# Minibinder edits against a RiboL-PSP-HEPN domain-containing protein

The target was a RiboL-PSP-HEPN domain-containing protein from Pseudomonas.

Target sequence: MNSIDQDLADIRRLTRIALPASHTYLYRLGVALYCFASISSFMAEVICYMDPRQNRTDLETKMGGQLLSIFNQAVAGIEHSAPEAFTAGQETSQLFTSLNDERSDIIHAYPITDKTDNQILHRRKDKAQKYFEVTDEFLNNFIARLHQVNDGLYRIRSILRPL

Starting binder sequence: DEFFDSLDAFFYYLRHDAKSAEEAYEELLRYREENPDDDDDFLEGLLMIFVVAYEEGNEELLRELARAFIEEKRRLS

Predicted complex (target, then binder):
């Protein structure tokens, strides 16, 4: 246990509240959100290849559902001109839809105290009305699905990028 | 008006323009003062800076970031 882990243990003892797990857990959370942000930025770039009317700077101010909506409209617009990219876009959109919802769940999740094994984030009823646990397995799967979105975006770009 | 209108812009700054995780944290706190209602961006910013601070081995900053994250979660709960 390093000195940082000891300080966190002291805080937990004093505050008597559940905390997120170790710095390793917080790091994995941060990596998941970082990857999501990187993929969203890449999606904004790819939208511009599908729909040249879009302004990339404007798209970078749009996140989550707004960006997804614009992506879906752009994908629909290339169905006849680039059917292979259209198919990749539909698959990519399906994955990003669930990841975008789960990102909100991660941010709004709360720590729980487990007298047996683990301290993890979980979400009480909110928008989705569902109980949701942010486990290491969930985070690994979340990141893996972001990789799949990334692959889909690369496929669209490789078809549509002029150079 | 600032470079931090999106998480992508903040993360690009963090990886390319910020001289350290500590500098980025100071900028995030300034952003928070100017945007007190933007809870989601603040929380995500804390975790992103935590990644960089972790890679820097900056133990003092990691403790501060963890404290700030806990306090924000308490305020929102």
């Amino acid at each position: 246990m390093n000195s940082i882990d000891q300080d966190l243990a002291d805080i937990r003892r004093l505050t008597r509240i559940a905390l997120p797990a170790s710095h390793t857990y917080l790091y994995r959370l941060g990596v998941a959100l970082y990857c999501f942000a990187s993929i969203s930025s890449f999606m904004a770039e790819v939208i511009c290849y599908m729909d040249p009317r879009q302004n990339r700077t404007d798209l970078e101010t749009k996140m989550g559902g707004q960006l997804l909506s614009i992506f879906n409209q752009a994908v629909a617009g290339i169905e006849h001109s680039a059917p292979e990219a259209f198919t990749a876009g539909q698959e990519t959109s399906q994955l990003f839809t669930s990841l975008n919802d789960e990102r909100s769940d991660i941010i709004h999740a709360y720590p729980i105290t487990d007298k047996t094994d683990n301290q993890i984030l979980h979400r009480r009823k909110d928008k989705a009305q569902k109980y949701f646990e942010v486990t290491d397995e969930f985070l690994n799967n979340f990141i893996a699905r972001l990789h799949q979105v990334n692959d889909g975006l690369y496929r669209i770009r490789s078809i549509l990028r002029p150079l | 008006d600032e470079f931090f209108d999106s998480l992508d812009a903040f993360f690009y700054y963090l990886r390319h323009d910020a001289k350290s995780a500590e500098e980025a944290y100071e900028e995030l706190l300034r952003y928070r003062e100017e945007n007190p209602d933007d809870d989601d961006d603040f929380l995500e910013g804390l975790l992103m800076i935590f990644v960089v601070a972790y890679e820097e081995g900056n133990e003092e900053l990691l403790r501060e970031l963890a404290r700030a994250f806990i306090e924000e979660k308490r305020r929102l709960s």

Nothing was assayed; every structure and every effect on binding was a model's prediction.

## p.Val51Pro/p.Leu76Met

For p.Val51Pro/p.Leu76Met, predicted binding deteriorated sharply relative to the starting binder, which remained the parent sequence. Val51, in binder helix 3, had rested against target Tyr27, Gly30 and Val31, while binder Leu76 had no stable contact. The variant could not be placed reliably on the target. Proline probably disrupted the helix, although the edits were not tested separately.

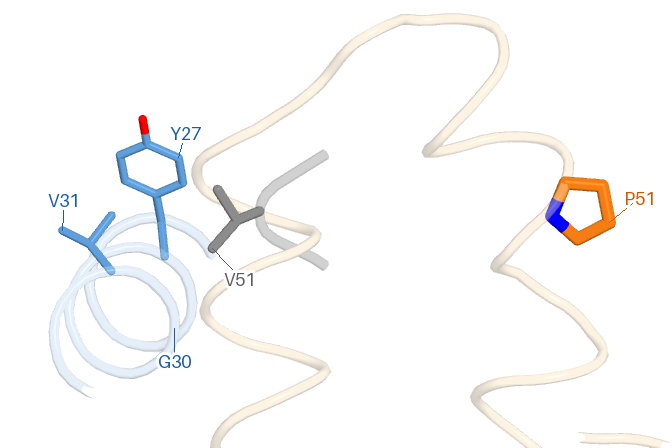
The p.Val51Pro edit overlaid on the parent pose near target Tyr27, Gly30 and Val31, with the old side chain gray, the new one orange and target residues blue. Each close-up shows one of several predicted models, with close polar atoms joined by dashes; the text goes by what most predictions agree on, which may be fewer bonds.

## p.Phe69Tyr/p.Ile70Ala

The binder with p.Phe69Tyr/p.Ile70Ala was a stronger predicted hit and became the parent sequence. In binder helix 4, Tyr69 kept its predecessor's contact with target Leu26 but not Pro20, while binder position 70 switched from target Leu19 to Pro20. The pose shifted, bringing binder Asp1 and Phe3 against target Tyr154 and Cys35, respectively. The smaller alanine may have let the helix settle differently, but neither edit could be credited alone.

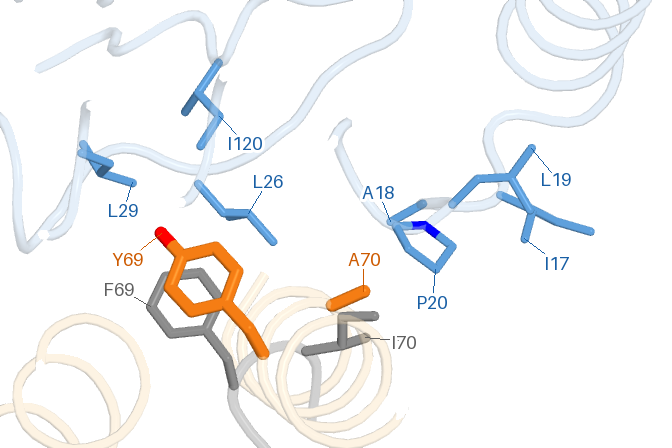
The p.Phe69Tyr/p.Ile70Ala edits among target residues including Leu19, Pro20 and Leu26.

## p.Leu47Ala

With p.Leu47Ala, predicted binding weakened greatly, and the edit was dropped. Leu47, in binder helix 3, had nestled against target Leu26, Leu29 and Leu33; with alanine, no dependable pose emerged. A methyl group was probably too small to cover this hydrophobic patch.

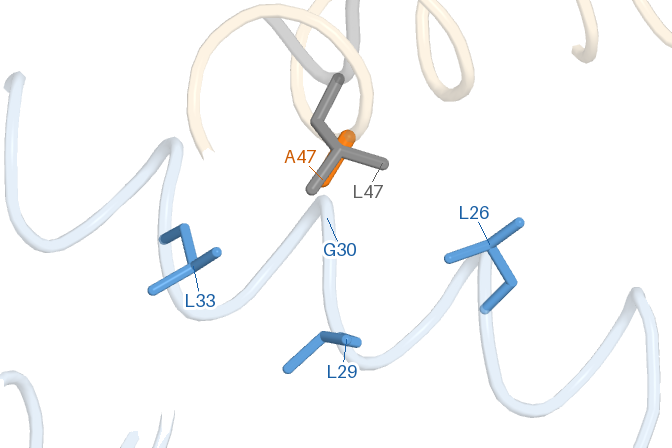
The p.Leu47Ala edit beside target Leu26, Leu29, Gly30 and Leu33.

## p.Asp8Gln

In the presence of p.Asp8Gln, modelled binding appeared essentially unaffected, so the parent sequence stood. Asp8, in binder helix 1, had lacked a steady partner, whereas glutamine hydrogen-bonded to the backbone of target Ala37 and touched target Glu60. Binder Phe11 and Arg15 also gained contacts, but binder Asp1 and Phe3 lost some, possibly cancelling the benefit.

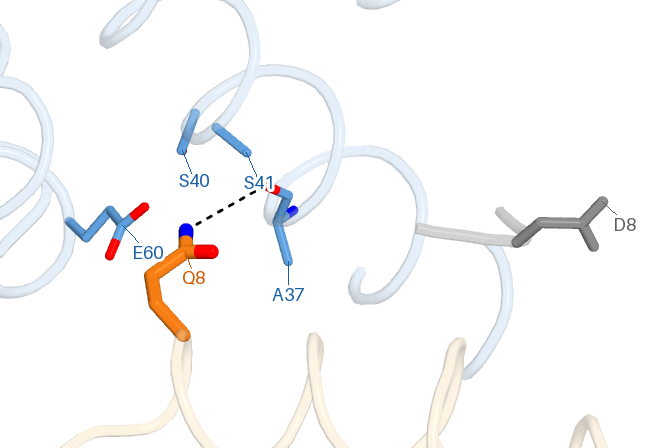
The p.Asp8Gln edit near target Ala37, Ser41 and Glu60, with the parent overlaid on the new pose.

## p.Ser77Gln

For p.Ser77Gln, predicted binding deteriorated relative to the parent sequence, which was retained. The binder's terminal serine had only grazed target Tyr110. Glutamine lay against that ring, but the pose shifted, and the binder's N-terminus left target Tyr154 and Cys35. The same losses had accompanied the neutral p.Asp8Gln, so they did not fully explain the decline.

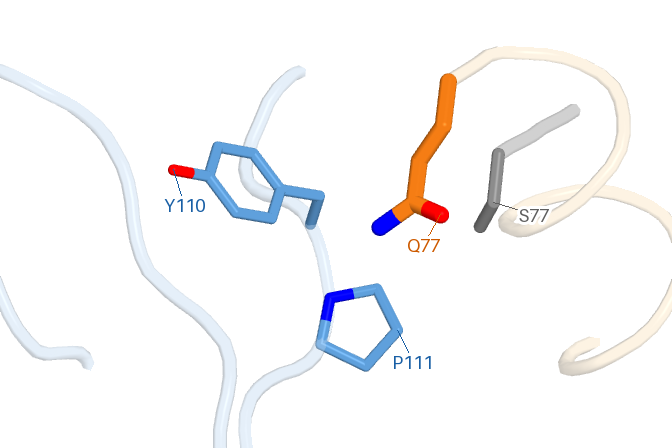
The p.Ser77Gln edit beside target Tyr110 and Pro111.

## p.Phe4Met/p.Val52Glu

The binder with p.Phe4Met/p.Val52Glu was a far weaker predicted hit than the parent sequence and was set aside. Binder Phe4, in a loop, had no regular target contact, while Val52 in helix 3 had leaned on target Tyr34. The variant had no trustworthy placement, plausibly because a carboxylate was costly to bury against an aromatic ring, though the loop edit may have contributed.

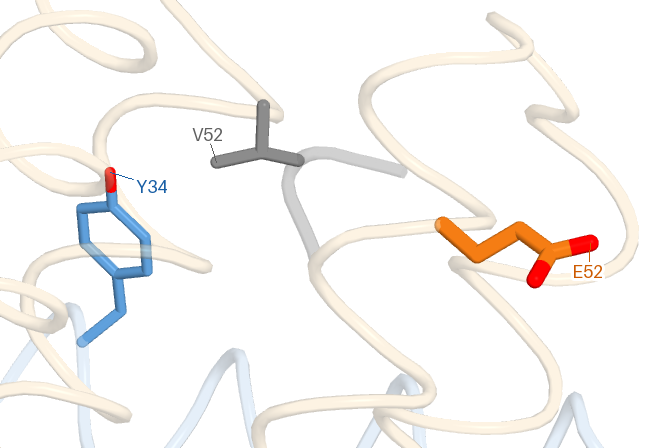
The p.Val52Glu edit overlaid on the parent pose beside target Tyr34.

## p.Phe3Ala/p.Leu47Phe

With p.Phe3Ala/p.Leu47Phe, computed binding weakened severely, and neither edit was kept. Binder loop residue Phe3 had touched target Cys35 and His147, and binder Leu47 had covered the target's leucine patch. No convincing complex was found. Taken with p.Leu47Ala, this suggested that the patch suited leucine's size and shape, although removing the ring of binder Phe3 confounded the comparison.

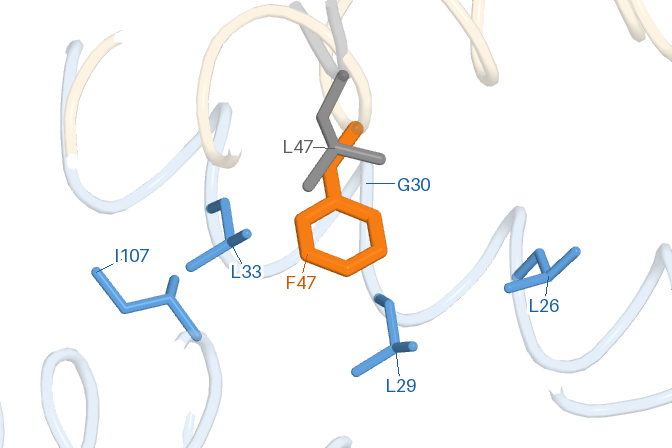
The p.Leu47Phe edit among target Leu26, Leu29, Leu33 and Ile107.

## p.Met48Val/p.Glu55Ile

In the presence of p.Met48Val/p.Glu55Ile, predicted binding appeared greatly diminished, and the parent sequence stayed. Along helix 3, binder Met48 had contacted target Leu33 and Tyr34, and binder Glu55 had hydrogen-bonded to target Tyr27. The variant's pose was uncertain. Valine's shorter reach and poorer helix propensity, or isoleucine's inability to make that hydrogen bond, could have been responsible.

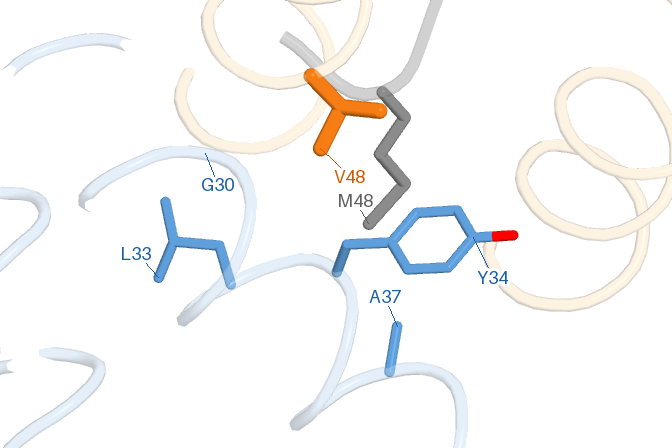
The p.Met48Val edit beside target Gly30, Leu33, Tyr34 and Ala37.

## p.Phe11Leu/p.Leu43His

For p.Phe11Leu/p.Leu43His, modelled binding fell far below that of the parent sequence, and the variant was discarded. Binder Phe11 in helix 1 had only brushed target Tyr34, and binder Leu43 in helix 3 had scarcely reached target Ile107. Such light contacts did not explain why no reliable pose remained.

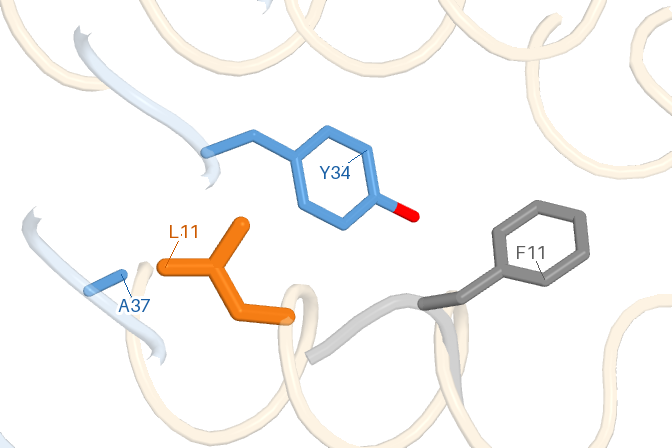
The p.Phe11Leu edit overlaid on the parent pose near target Tyr34 and Ala37.

## p.Leu14Met/p.Glu44Gly

The binder with p.Leu14Met/p.Glu44Gly was a much weaker predicted hit and did not replace the parent sequence. Binder Leu14 in helix 1 had no consistent target partner, but binder Glu44 had formed a salt bridge with target Arg103 and touched target Leu33. Glycine removed that charge and may have loosened helix 3, a likely but unisolated reason why the variant had no clear placement.

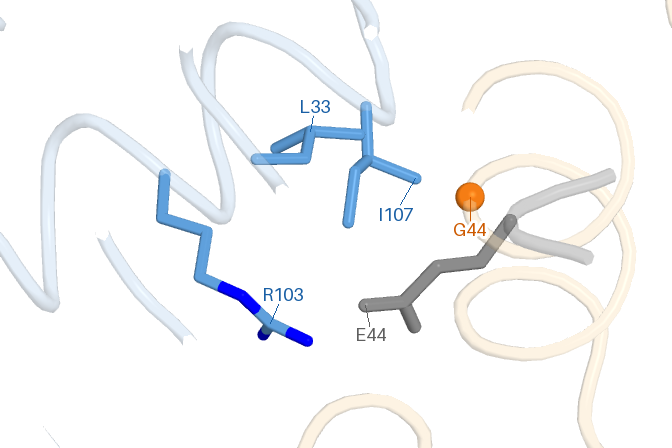
The p.Glu44Gly edit near target Leu33, Arg103 and Ile107.

## p.Leu43Ser/p.Met48Tyr

With p.Leu43Ser/p.Met48Tyr, predicted binding improved, and both edits entered the parent sequence. Binder Tyr48 met target Leu33 and Tyr34 as methionine had, while binder Ser43 gave up leucine's glancing contact with target Ile107. The ring may have covered the patch more fully, though serine's share was unknown. The binder's N-terminal contacts with target Tyr154 and Cys35 disappeared, suggesting that they were dispensable.

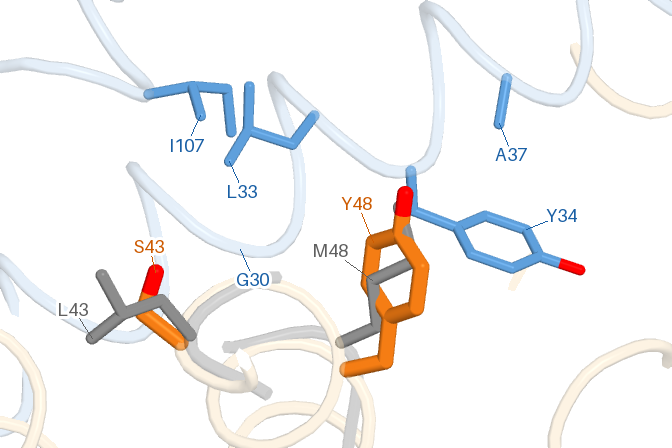
The p.Leu43Ser/p.Met48Tyr edits with target Leu33, Tyr34, Ala37 and Ile107.

## p.Phe11Pro/p.Tyr69Leu

In the presence of p.Phe11Pro/p.Tyr69Leu, computed binding appeared drastically diminished, and both edits were rejected. Binder Phe11 had no lasting target contact in this parent sequence, while binder Tyr69 had rested on target Leu26. The variant gave no credible pose. Proline may have broken helix 1, and leucine may have been a poor substitute for the ring in helix 4.

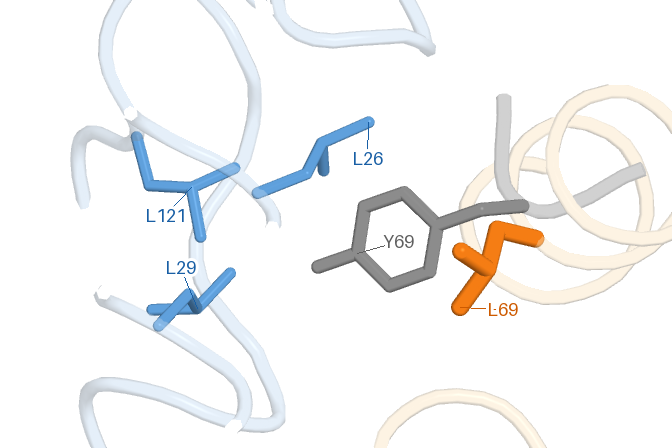
The p.Tyr69Leu edit beside target Leu26, Leu29 and Leu121.

## p.Arg74Glu

For p.Arg74Glu, predicted binding improved, and the variant became the parent sequence. Arg74, in binder helix 4, had just skimmed target Ala18, and glutamate made no steady contact. Elsewhere, binder Phe11 gained target Ala37 and Ser38, and binder Val51 gained target Tyr34. The charge reversal perhaps helped indirectly, through electrostatics or helix positioning; local contacts offered no explanation.

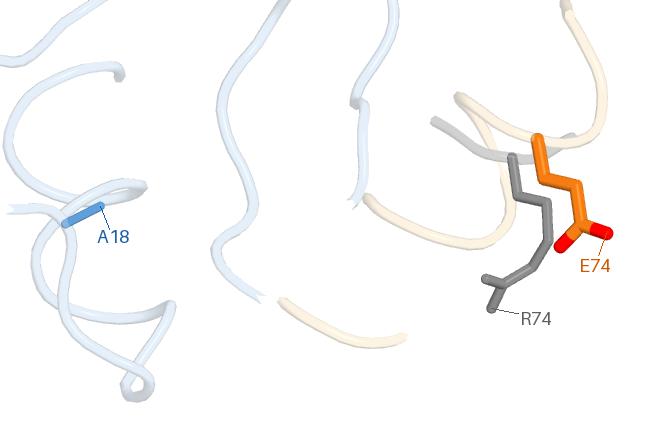
The p.Arg74Glu edit near target Ala18.

## p.Tyr48Leu/p.Ala70Phe

The binder with p.Tyr48Leu/p.Ala70Phe was a weaker predicted hit than the parent sequence and was not adopted. Binder Leu48 retained target Leu33 and Tyr34 but lost Ala37, and binder Val51 lost target Tyr34. Binder Phe70 reached target Leu26, Pro111 and Gln119, where alanine had made no steady contact. That added packing either failed to offset the missing tyrosine or was itself unfavorable.

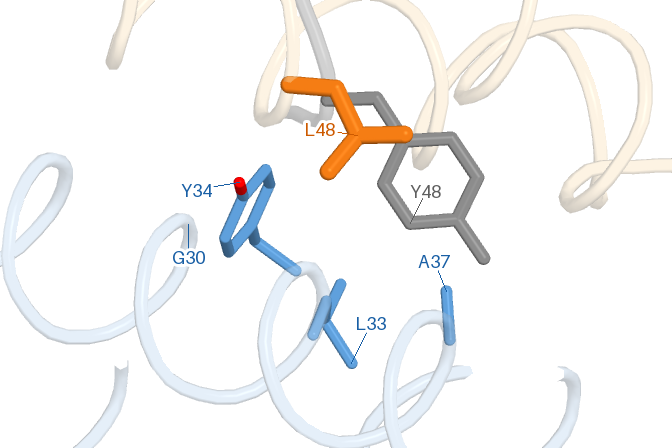
The p.Tyr48Leu edit beside target Gly30, Leu33, Tyr34 and Ala37.

## p.Phe11Tyr/p.Ser77Ala

With p.Phe11Tyr/p.Ser77Ala, modelled binding weakened, leaving the parent sequence in place. Binder Phe11 had lain against target Tyr34, Ala37 and Ser38, and binder Ser77 against target Tyr110. Neither replacement held those contacts, and new ones with target Leu26 and Pro20 apparently did not compensate. Tyrosine's hydroxyl may have fitted poorly, but the terminal edit could also have mattered.

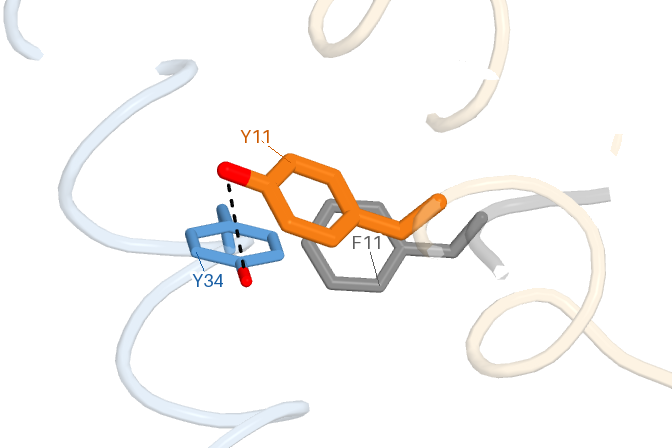
The p.Phe11Tyr edit near target Tyr34, with the parent overlaid on the new pose.

## p.Ser6Thr/p.Asp8Gln

In the presence of p.Ser6Thr/p.Asp8Gln, predicted binding appeared diminished, and the edits were not carried forward. Binder loop residue Thr6 made faint new contact with target Tyr34 and Ser38, while binder Gln8 lost aspartate's marginal contact with target Glu60 through Met63. The pose shifted, and binder Phe11 left target Ala37 and Ser38, which may have outweighed gains by binder Phe3, Phe10 and Tyr69. Because p.Asp8Gln had been neutral in a different parent sequence, threonine could not be singled out.

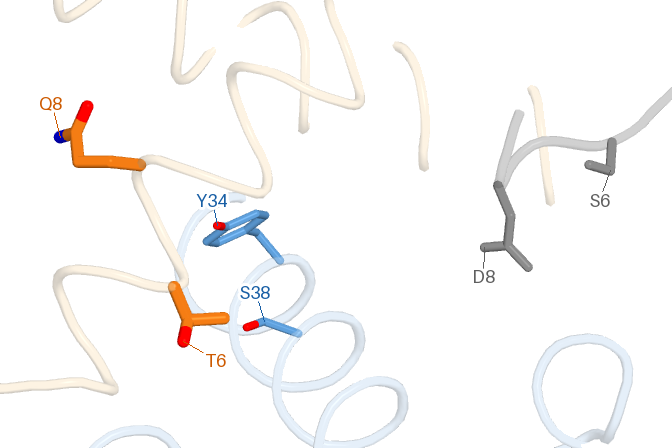
The p.Ser6Thr/p.Asp8Gln edits near target Tyr34 and Ser38, with the parent overlaid on the new pose.

## p.Leu43Ser/p.Met48Tyr/p.Phe69Tyr/p.Ile70Ala/p.Arg74Glu

The best design carried these five edits. Its predicted binding was far better than that of the starting binder, and its interface was modelled with confidence.

Final binder sequence: DEFFDSLDAFFYYLRHDAKSAEEAYEELLRYREENPDDDDDFSEGLLYIFVVAYEEGNEELLRELARAYAEEKERLS

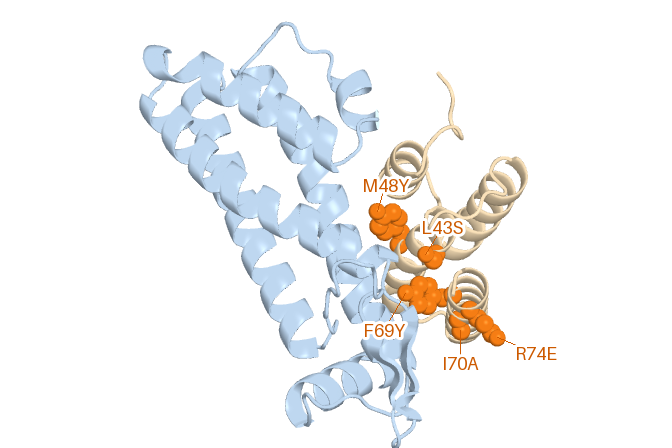
The final complex, with the target pale blue, the binder pale orange and side chains that differ from the start as orange spheres.

## What the predictions favored

The predictions favored a largely hydrophobic binder helix 3 laid along the target helix from His23 to Ala37. Leucine at binder position 47 had the clearest support, and tyrosine appeared best at 48. Binder Val51 supplied compact nonpolar packing over target Gly30, while the unedited binder rings Phe50 and Tyr54 covered target His23 and Tyr27. Polar contacts bordered this core: binder Glu44 with target Arg103, binder Glu55 with target Tyr27, binder Arg15 with target Ser41, and binder Lys73 with the backbone of target Ile107 and Ala109.

On the binder's flanks, single edits supported glutamate over arginine at 74 and serine over glutamine at 77. Paired edits pointed more tentatively to phenylalanine at 11, an aromatic ring at 69 and small residues at 43 and 70.

The predictions disfavored variants that put proline or glycine into the binder's helices, resized its Leu47, charged its position 52 or removed its Glu44 or Glu55, though most of that evidence came from paired edits. Extra peripheral contacts alone were an unreliable guide to better predicted binding.